# A minibinder for holo-[acyl-carrier-protein] synthase

The target was holo-[acyl-carrier-protein] synthase from Rhodococcus sp. ABRD24.

Target sequence: MMSYMIGIGIDLVEVQGLKKALERTPILGPRLFGPSELDRSVESLAGCFAAKEALAKALGGGDLPWGDVEVIPLASGQPTLHLTGKVAARAHVLGVSKPHLTITHDGGFAAAIVLLEGERRGWR

Starting minibinder sequence: MIEFELSRNSIRILYSDDDEHKVYPGVRFGKDLSDEDLRKAARILLSLLDEAEREYGFKVRFRVI

Computed backbone of the complex, before any changes:
């Protein structure tokens, strides 16, 4: 049901590798995650990181200010992307109408896919 | 149609339609996956993409090479 695909990205994160990186570099967590995300399990953090990396790839690559991206669970538990600041502006310039996010973790890995749906805005 | 290829060192995203074949940014692993990790990655990616195909409504193909 998509109008068209603006971009797509995928990422796969080894949970134990992220855990070790966070332990080794204490400021890494606050650089990658917002306060609401930091309270989550390491498996959930790996999913959030995979989601943010997949989003960056879907937006065309390059550095994103991670403070402008938050992974927020709906009441159902389904994860969503909340975009603000420069990331939201980039998505708007690209014509993104709906960011789609899927995250799974199992077997010591977390994976995420982001698909950015666009609609032609000039007429609706 | 979007095809995802998993190998020991990467995940690639291949897009094709009537007019276009395009490679999207994927993943390059820093170190090749072991046989065990490759199997785990394949399981999780298959699950992820199956859910994404249902939710997003586009055709997805997945290969391990």
């Amino acid at each position: 049901m998509m109008s068209y695909m603006i971009g797509i990205g995928i990422d796969l994160v080894e949970v134990q590798g992220l855990k070790k990186a966070l332990e080794r570099t204490p400021i890494l967590g606050p650089r990658l995650f917002g306060p609401s995300e930091l309270d989550r399990s390491v498996e959930s953090l790996a999913g959030c990181f995979a989601a943010k990396e997949a989003l960056a790839k879907a937006l065309g690559g390059g550095d994103l200010p991670w403070g402008d991206v938050e992974v927020i669970p709906l009441a159902s538990g389904q994860p969503t992307l909340h975009l603000t600041g420069k990331v939201a502006a980039r998505a708007h310039v690209l014509g993104v109408s709906k960011p789609h996010l899927t995250i799974t973790h199992d077997g010591g890995f977390a994976a995420a896919i982001v698909l950015l749906e666009g609609e032609r805005r000039g007429w609706r | 149609m979007i095809e995802f290829e998993l190998s020991r060192n990467s995940i690639r995203i291949l897009y094709s339609d009537d007019d276009e074949h395009k490679v999207y940014p994927g993943v390059r692993f820093g170190k090749d996956l072991s046989d065990e990790d490759l199997r785990k990655a394949a399981r999780i990616l298959l699950s992820l993409l199956d859910e994404a195909e249902r939710e997003y409504g586009f055709k997805v193909r997945f290969r391990v090479i």

All structures and binding outcomes here were predicted, and no affinity measurement backs them.

## The binder's helix and the target's sheet

Step 1 made the substitution I44→V in the binder's helix, and the modelled interaction became stronger. Isoleucine had rested against target T104, H105, F109, A110 and A111. Valine, one carbon smaller, kept T104, H105 and A111 and added D106, which suggested that a compact branched side chain sat more comfortably on this patch. The variant became the template, the best design so far and the basis for further substitutions.

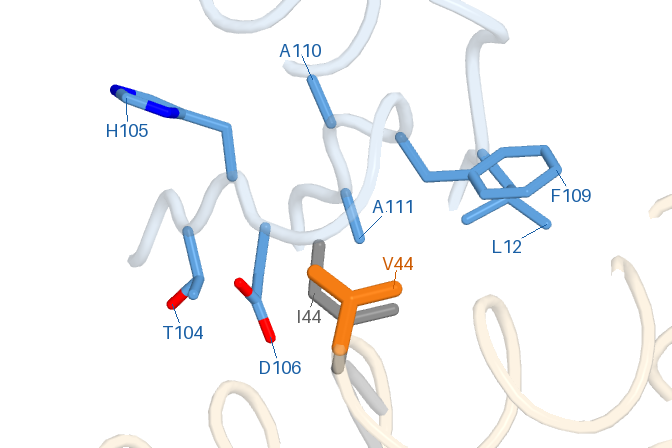
I44→V beside target T104, H105, D106, F109 and A111, with the old side chain in gray, the new one in orange and target residues in blue. Only one of the repeated predictions is pictured each time, with dashes for its possible hydrogen bonds; the text counts only contacts that most of the models share.

Step 2 introduced Y56→F at the end of the helix and left the modelled interaction about the same. Tyrosine had hydrogen-bonded to target T102 and to the backbone of L101, T102 and I113. Phenylalanine, lacking the hydroxyl, lost those bonds but stayed against target H100 and L115 and packed with L101 and I113, while binder F58 gained contact with target M5. Nonpolar packing may have made up for the lost bonds. The template kept Y56.

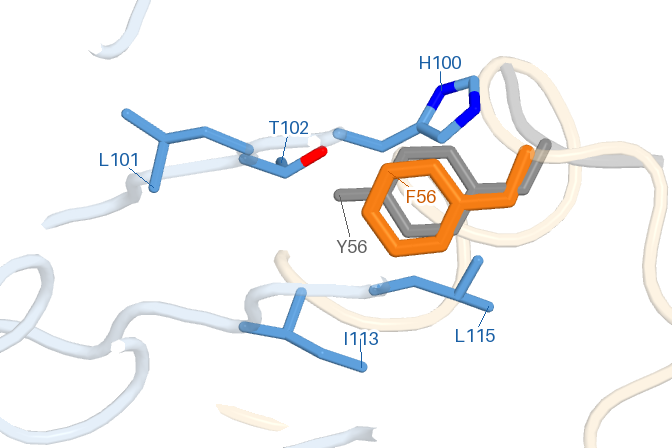
Y56→F among target H100, L101, T102, I113 and L115.

In step 3, Y24→A, V27→H, E55→K and Y56→L together strengthened the modelled interaction. In the binder's loop, V27 had leaned on target I10, whereas histidine hydrogen-bonded to D11, K57 and the backbone of L12, polar partners that a valine side chain cannot satisfy. In the third strand, A24 gave up tyrosine's packing against target M5 and I8, only grazing the latter.

On the helix, K55 was as marginal near target Q78 as glutamate had been. L56 lost tyrosine's hydrogen bonds but held target H100 and L115 and made a backbone hydrogen bond with M1. Histidine was a plausible source of the gain, although no variant isolated it. All four substitutions entered the template.

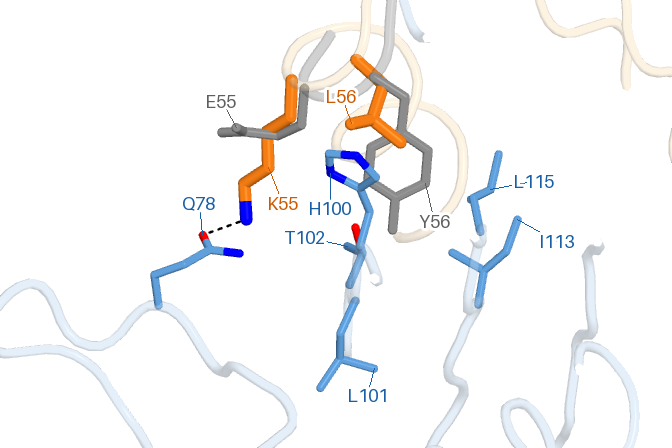
Y56→L and E55→K with target Q78, H100, T102 and L115.

## The loop and strands beside target I8 to L12

Step 4 combined P25→S, H27→L, R43→I and V44→A, and the modelled interaction grew much weaker. In the loop, S25 exchanged proline's contact with target K57 for packing and a hydrogen bond at I8. L27 lay against target I10 and D11 but could not reproduce histidine's hydrogen bonds, and binder G26 lost its bond to target K57. On the helix, I43 forfeited a salt bridge to target D106, and A44 only brushed the patch that valine had filled. Any of these losses could have mattered, and the template was retained.

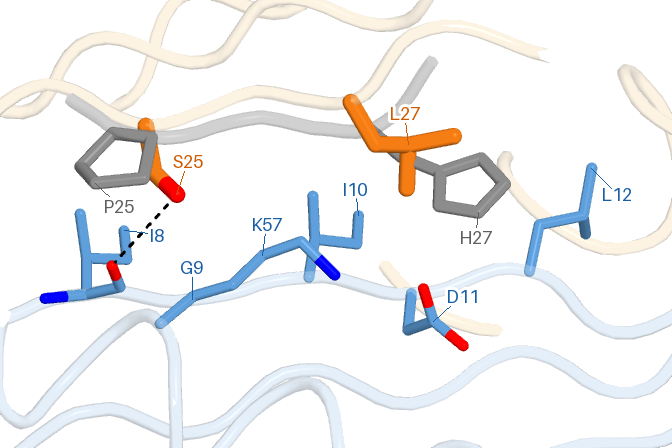
H27→L and P25→S near target I8, I10, D11, L12 and K57.

I13→V, A24→D, G26→E and K40→R, tested together in step 5, gave a far weaker modelled interaction. In the second strand, I13 had covered target I8, G9 and I10, but valine reached only I10. E26 lost glycine's backbone hydrogen bond to target K57, perhaps because the loop needed glycine's conformational freedom. D24, like alanine, scarcely met target I8, and R40 on the helix added target G107 to lysine's contact with F109. The effects could not be separated, and none of the four was kept.

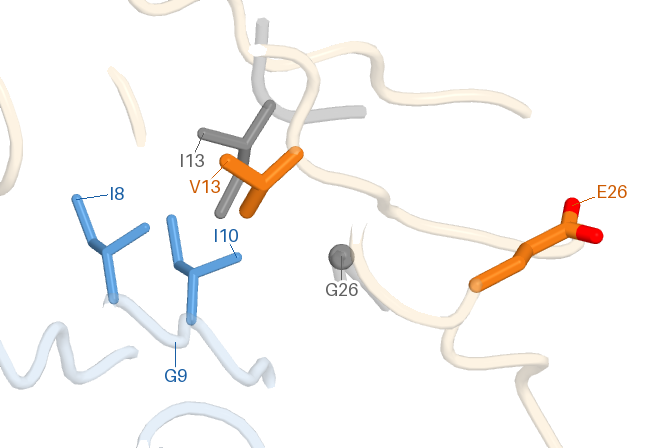
I13→V and G26→E with target I8, G9 and I10.

Step 6 paired P25→G with S47→K, and the modelled interaction came out stronger. Proline had rested on target K57, whereas glycine formed a backbone-to-backbone hydrogen bond with target I10. Glycine is flexible and has the amide hydrogen that proline lacks, and either property may have helped the loop meet the target's strand. On the helix, lysine's longer chain lay against target T104, which serine had hardly reached. Both substitutions joined the template, their separate contributions unknown.

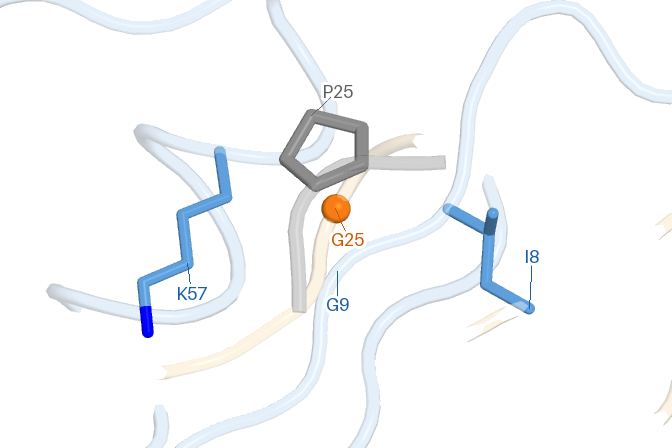
P25→G beside target I8, G9 and K57.

Step 7 tested I13→V alone, which greatly weakened the modelled interaction. Where isoleucine had spanned target I8, G9 and I10, valine held only I8. A glycine such as target G9 leaves a hollow on a strand's surface, and isoleucine's extra carbon probably helped to cover it. The same trimming that had helped at binder position 44 was therefore costly here, and I13 stayed.

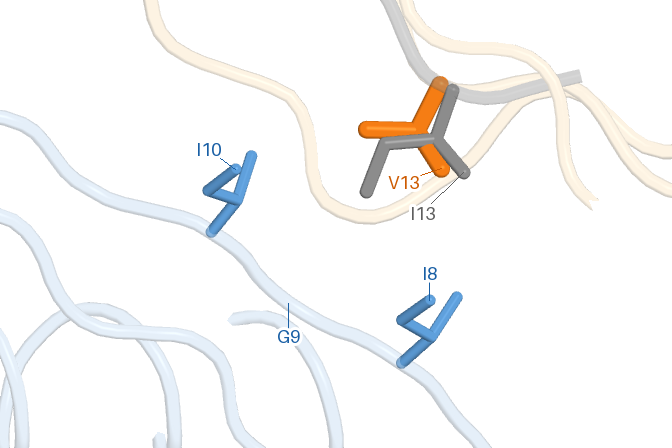
I13→V opposite target I8, G9 and I10.

## The helix and its flanking loops

With L48→W in step 8, the modelled interaction became much weaker. From the middle of the helix, leucine had bridged neighbouring target strands, touching I10, T102 to T104 and A111 to I113. Tryptophan hydrogen-bonded to T102 but packed only there and against I113, and binder I13 lost target G9 and I10. The bulky indole seemed to have pushed the binder out of its close fit. The template kept leucine.

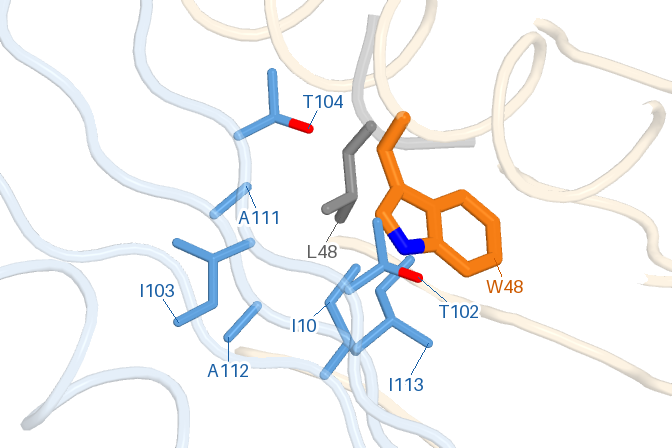
L48→W over target I10, T102 to T104 and A111 to I113.

Step 9 made F29→E and R43→H, sharply weakening the modelled interaction. In the loop, phenylalanine had covered target L12, whereas glutamate found no lasting partner. On the helix, histidine still touched target D106, but a hydrogen bond replaced arginine's salt bridge. The backbone bonds from binder G25 and G26 to target I10 and K57 also disappeared. The pair did not reveal which substitution was responsible, and both were discarded.

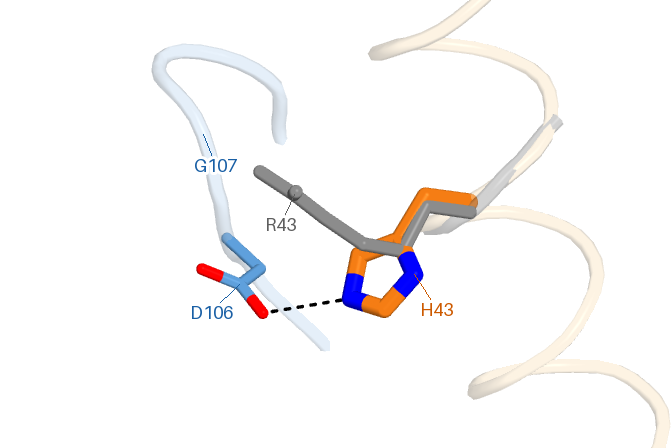
R43→H next to target D106 and G107.

F29→E by itself, in step 10, also left the modelled interaction far weaker. The packing against target L12 again vanished, and binder D17 and D18 lost polar links to target Y4 and R120, respectively. A carboxylate was presumably a poor replacement for an aromatic ring beside a leucine. This substitution sufficed for a large loss, so the effect of R43→H remained unknown. The template was unchanged.

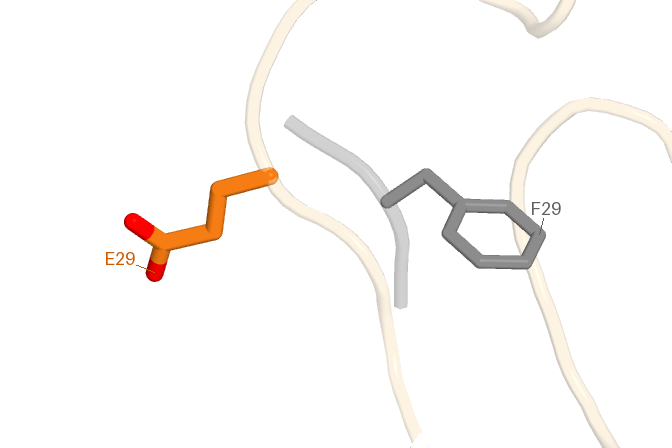
F29→E, with the old binder superimposed on the new pose and no target residue near enough to be drawn.

Step 11 placed A52→L in the helix, with no appreciable change in the modelled interaction. Alanine had only skimmed target T102 and I113. Leucine reached far enough to pack against I113, but binder F58 lost its contact with target L115, so one gain may have offset one loss. Alanine remained in the template.

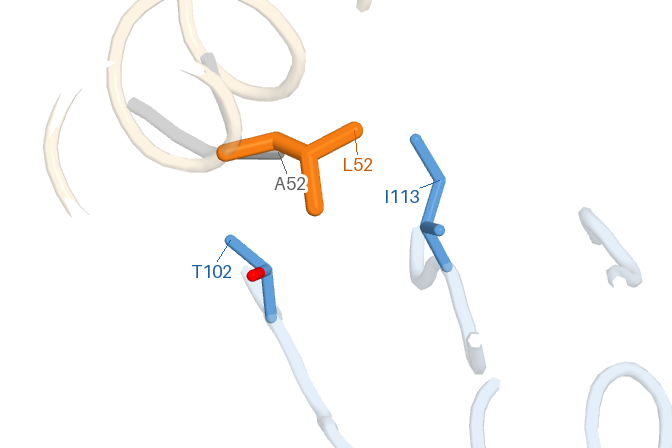
A52→L facing target T102 and I113.

After F58→I in step 12, the modelled interaction held roughly steady. Phenylalanine, in the loop following the helix, had lain against target L115, while isoleucine made only glancing contact with L115 and M2. This peripheral packing apparently contributed little. The substitution was not carried forward.

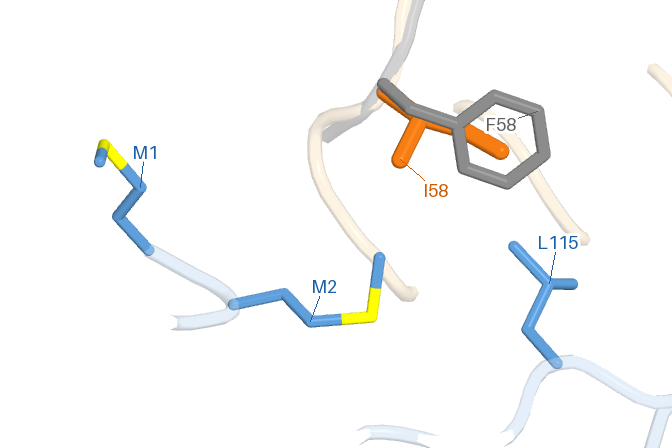
F58→I near target M1, M2 and L115.

## The helix face and the second strand

Step 13 tried V44→K, and the modelled interaction was much weaker. Valine had nestled among target T104, H105, D106, F109 and A111. With lysine, the binder could not be placed reliably, so there were no new contacts to interpret. A long, charged side chain probably did not fit this compact site, even with the acidic D106 nearby. The template retained V44.

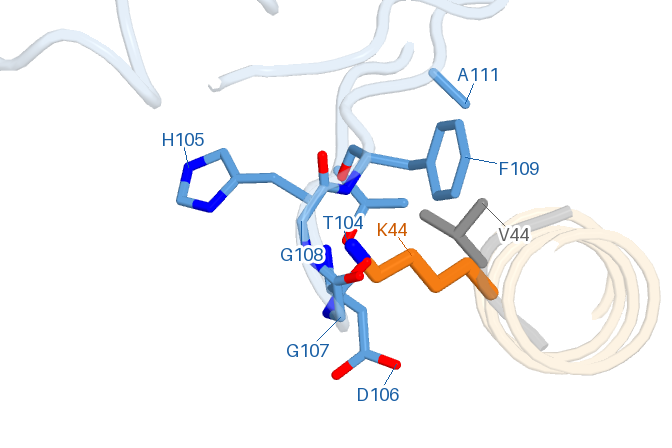
V44→K, superimposed on the earlier design's pose, with target T104, H105, D106, F109 and A111.

K47→N and K55→Y, both on the helix, made the modelled interaction far weaker in step 14. The shorter asparagine only grazed target T104, where lysine had packed, and D106. Position 55 stayed marginal, shifting from the vicinity of target Q78, L101 and T102 to H100. Farther away, binder Y15, D17 and D18 lost contacts with target I8, Y4 and R120, respectively. The small local changes did not readily explain so large a loss, and neither substitution was adopted.

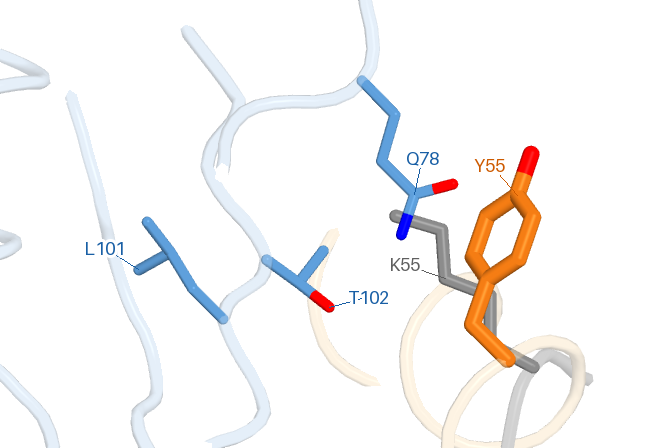
K55→Y near target Q78, L101 and T102.

Step 15 brought R43→Q, L48→Y, A52→R and K55→A into the helix, and the modelled interaction weakened greatly. No dependable bound arrangement emerged. In the template, R43 had paired with target D106 and L48 had packed across the sheet, while A52 and K55 had made little contact. Crowding by tyrosine would have been consistent with the tryptophan result, but the lost charge at 43 or an arginine beside target I113 could also have contributed. The template stood.

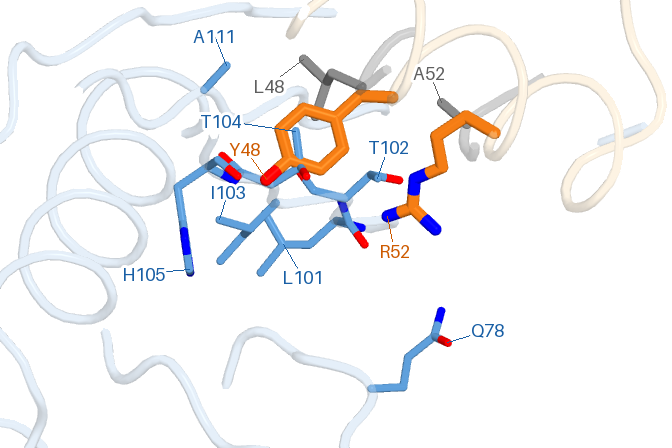
L48→Y and A52→R, superimposed on the earlier design's pose, with target Q78, L101 to H105 and A111.

In step 16, L48→K produced a much weaker modelled interaction. Leucine's broad contact around target I10, I103, A111 and I113 gave way to a complex too uncertain to interpret. Burying a charge on that largely nonpolar surface would have meant stripping away its water with little in return. Position 48 thus appeared sensitive to charge as well as bulk, and leucine was kept.

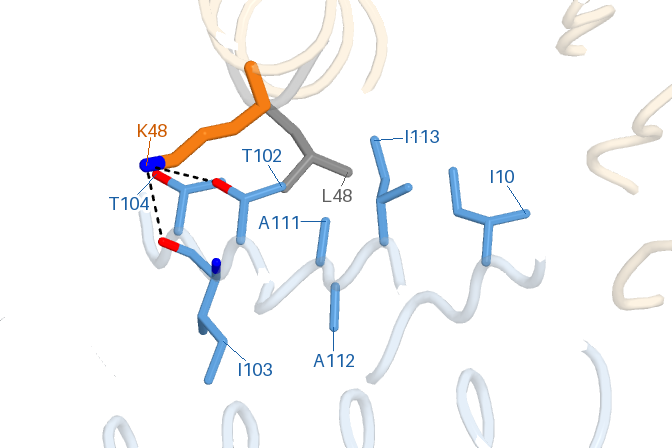
L48→K with target I10, T102 to T104 and A111 to I113.

Step 17 made D37→L near the start of the helix, and the modelled interaction got weaker. Aspartate had packed against target F109 while lying close to the similarly charged E14. Leucine kept the F109 contact and removed the apparent repulsion, so the contacts did not explain the result. D37 remained in the template.

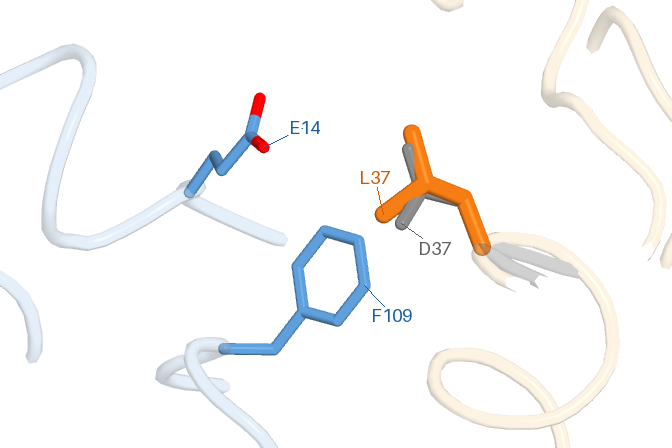
D37→L beside target E14 and F109.

I13→L, in step 18, made the modelled interaction far weaker. Leucine touched target I8 but lost isoleucine's hold on G9 and I10. Binder I11 also parted from target I10, and binder D18 from target R120. Since leucine and isoleucine are the same size, shape was the likely cause: isoleucine offered both the β-branching that suits a strand and more reach than valine. The template kept I13.

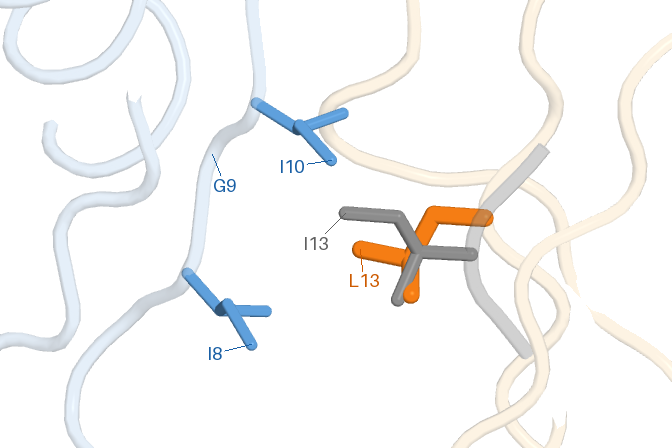
I13→L against target I8, G9 and I10.

## The whole interface

The best design was the template reached in step 6, which carried Y24→A, P25→G, V27→H, I44→V, S47→K, E55→K and Y56→L. Its modelled interaction was much stronger than that of the starting design, and its interface was predicted with confidence.

Final sequence: MIEFELSRNSIRILYSDDDEHKVAGGHRFGKDLSDEDLRKAARVLLKLLDEAERKLGFKVRFRVI

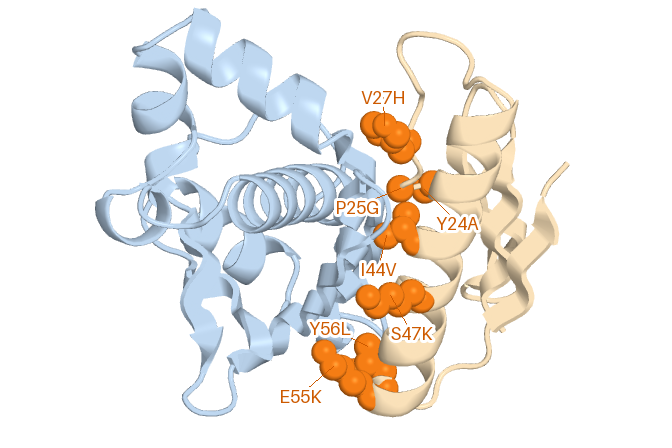
The final complex, with the target in pale blue, the binder in pale orange and the side chains that differ from the start as orange spheres.

The predictions favored closely fitted nonpolar side chains at the heart of the interface: leucine at binder position 48 across the target's sheet, isoleucine at 13 over target I8 to I10, a compact valine at 44 near target T104 and A111, and phenylalanine at 29 against target L12. Around these, they favored a binder loop with G25, G26 and H27 hydrogen-bonding to target I10, D11, L12 and K57, and a helix with R43 paired to target D106 and K47 against target T104. The evidence for these surrounding residues came only from combined substitutions. Aspartate was preferred to leucine at binder position 37 for reasons that remained unclear, whereas positions 52, 56 and 58 tolerated the nonpolar replacements tried.

The predictions argued against charge at binder positions 29, 44 and 48, a bulky ring at 48, and even the seemingly conservative valine or leucine at 13.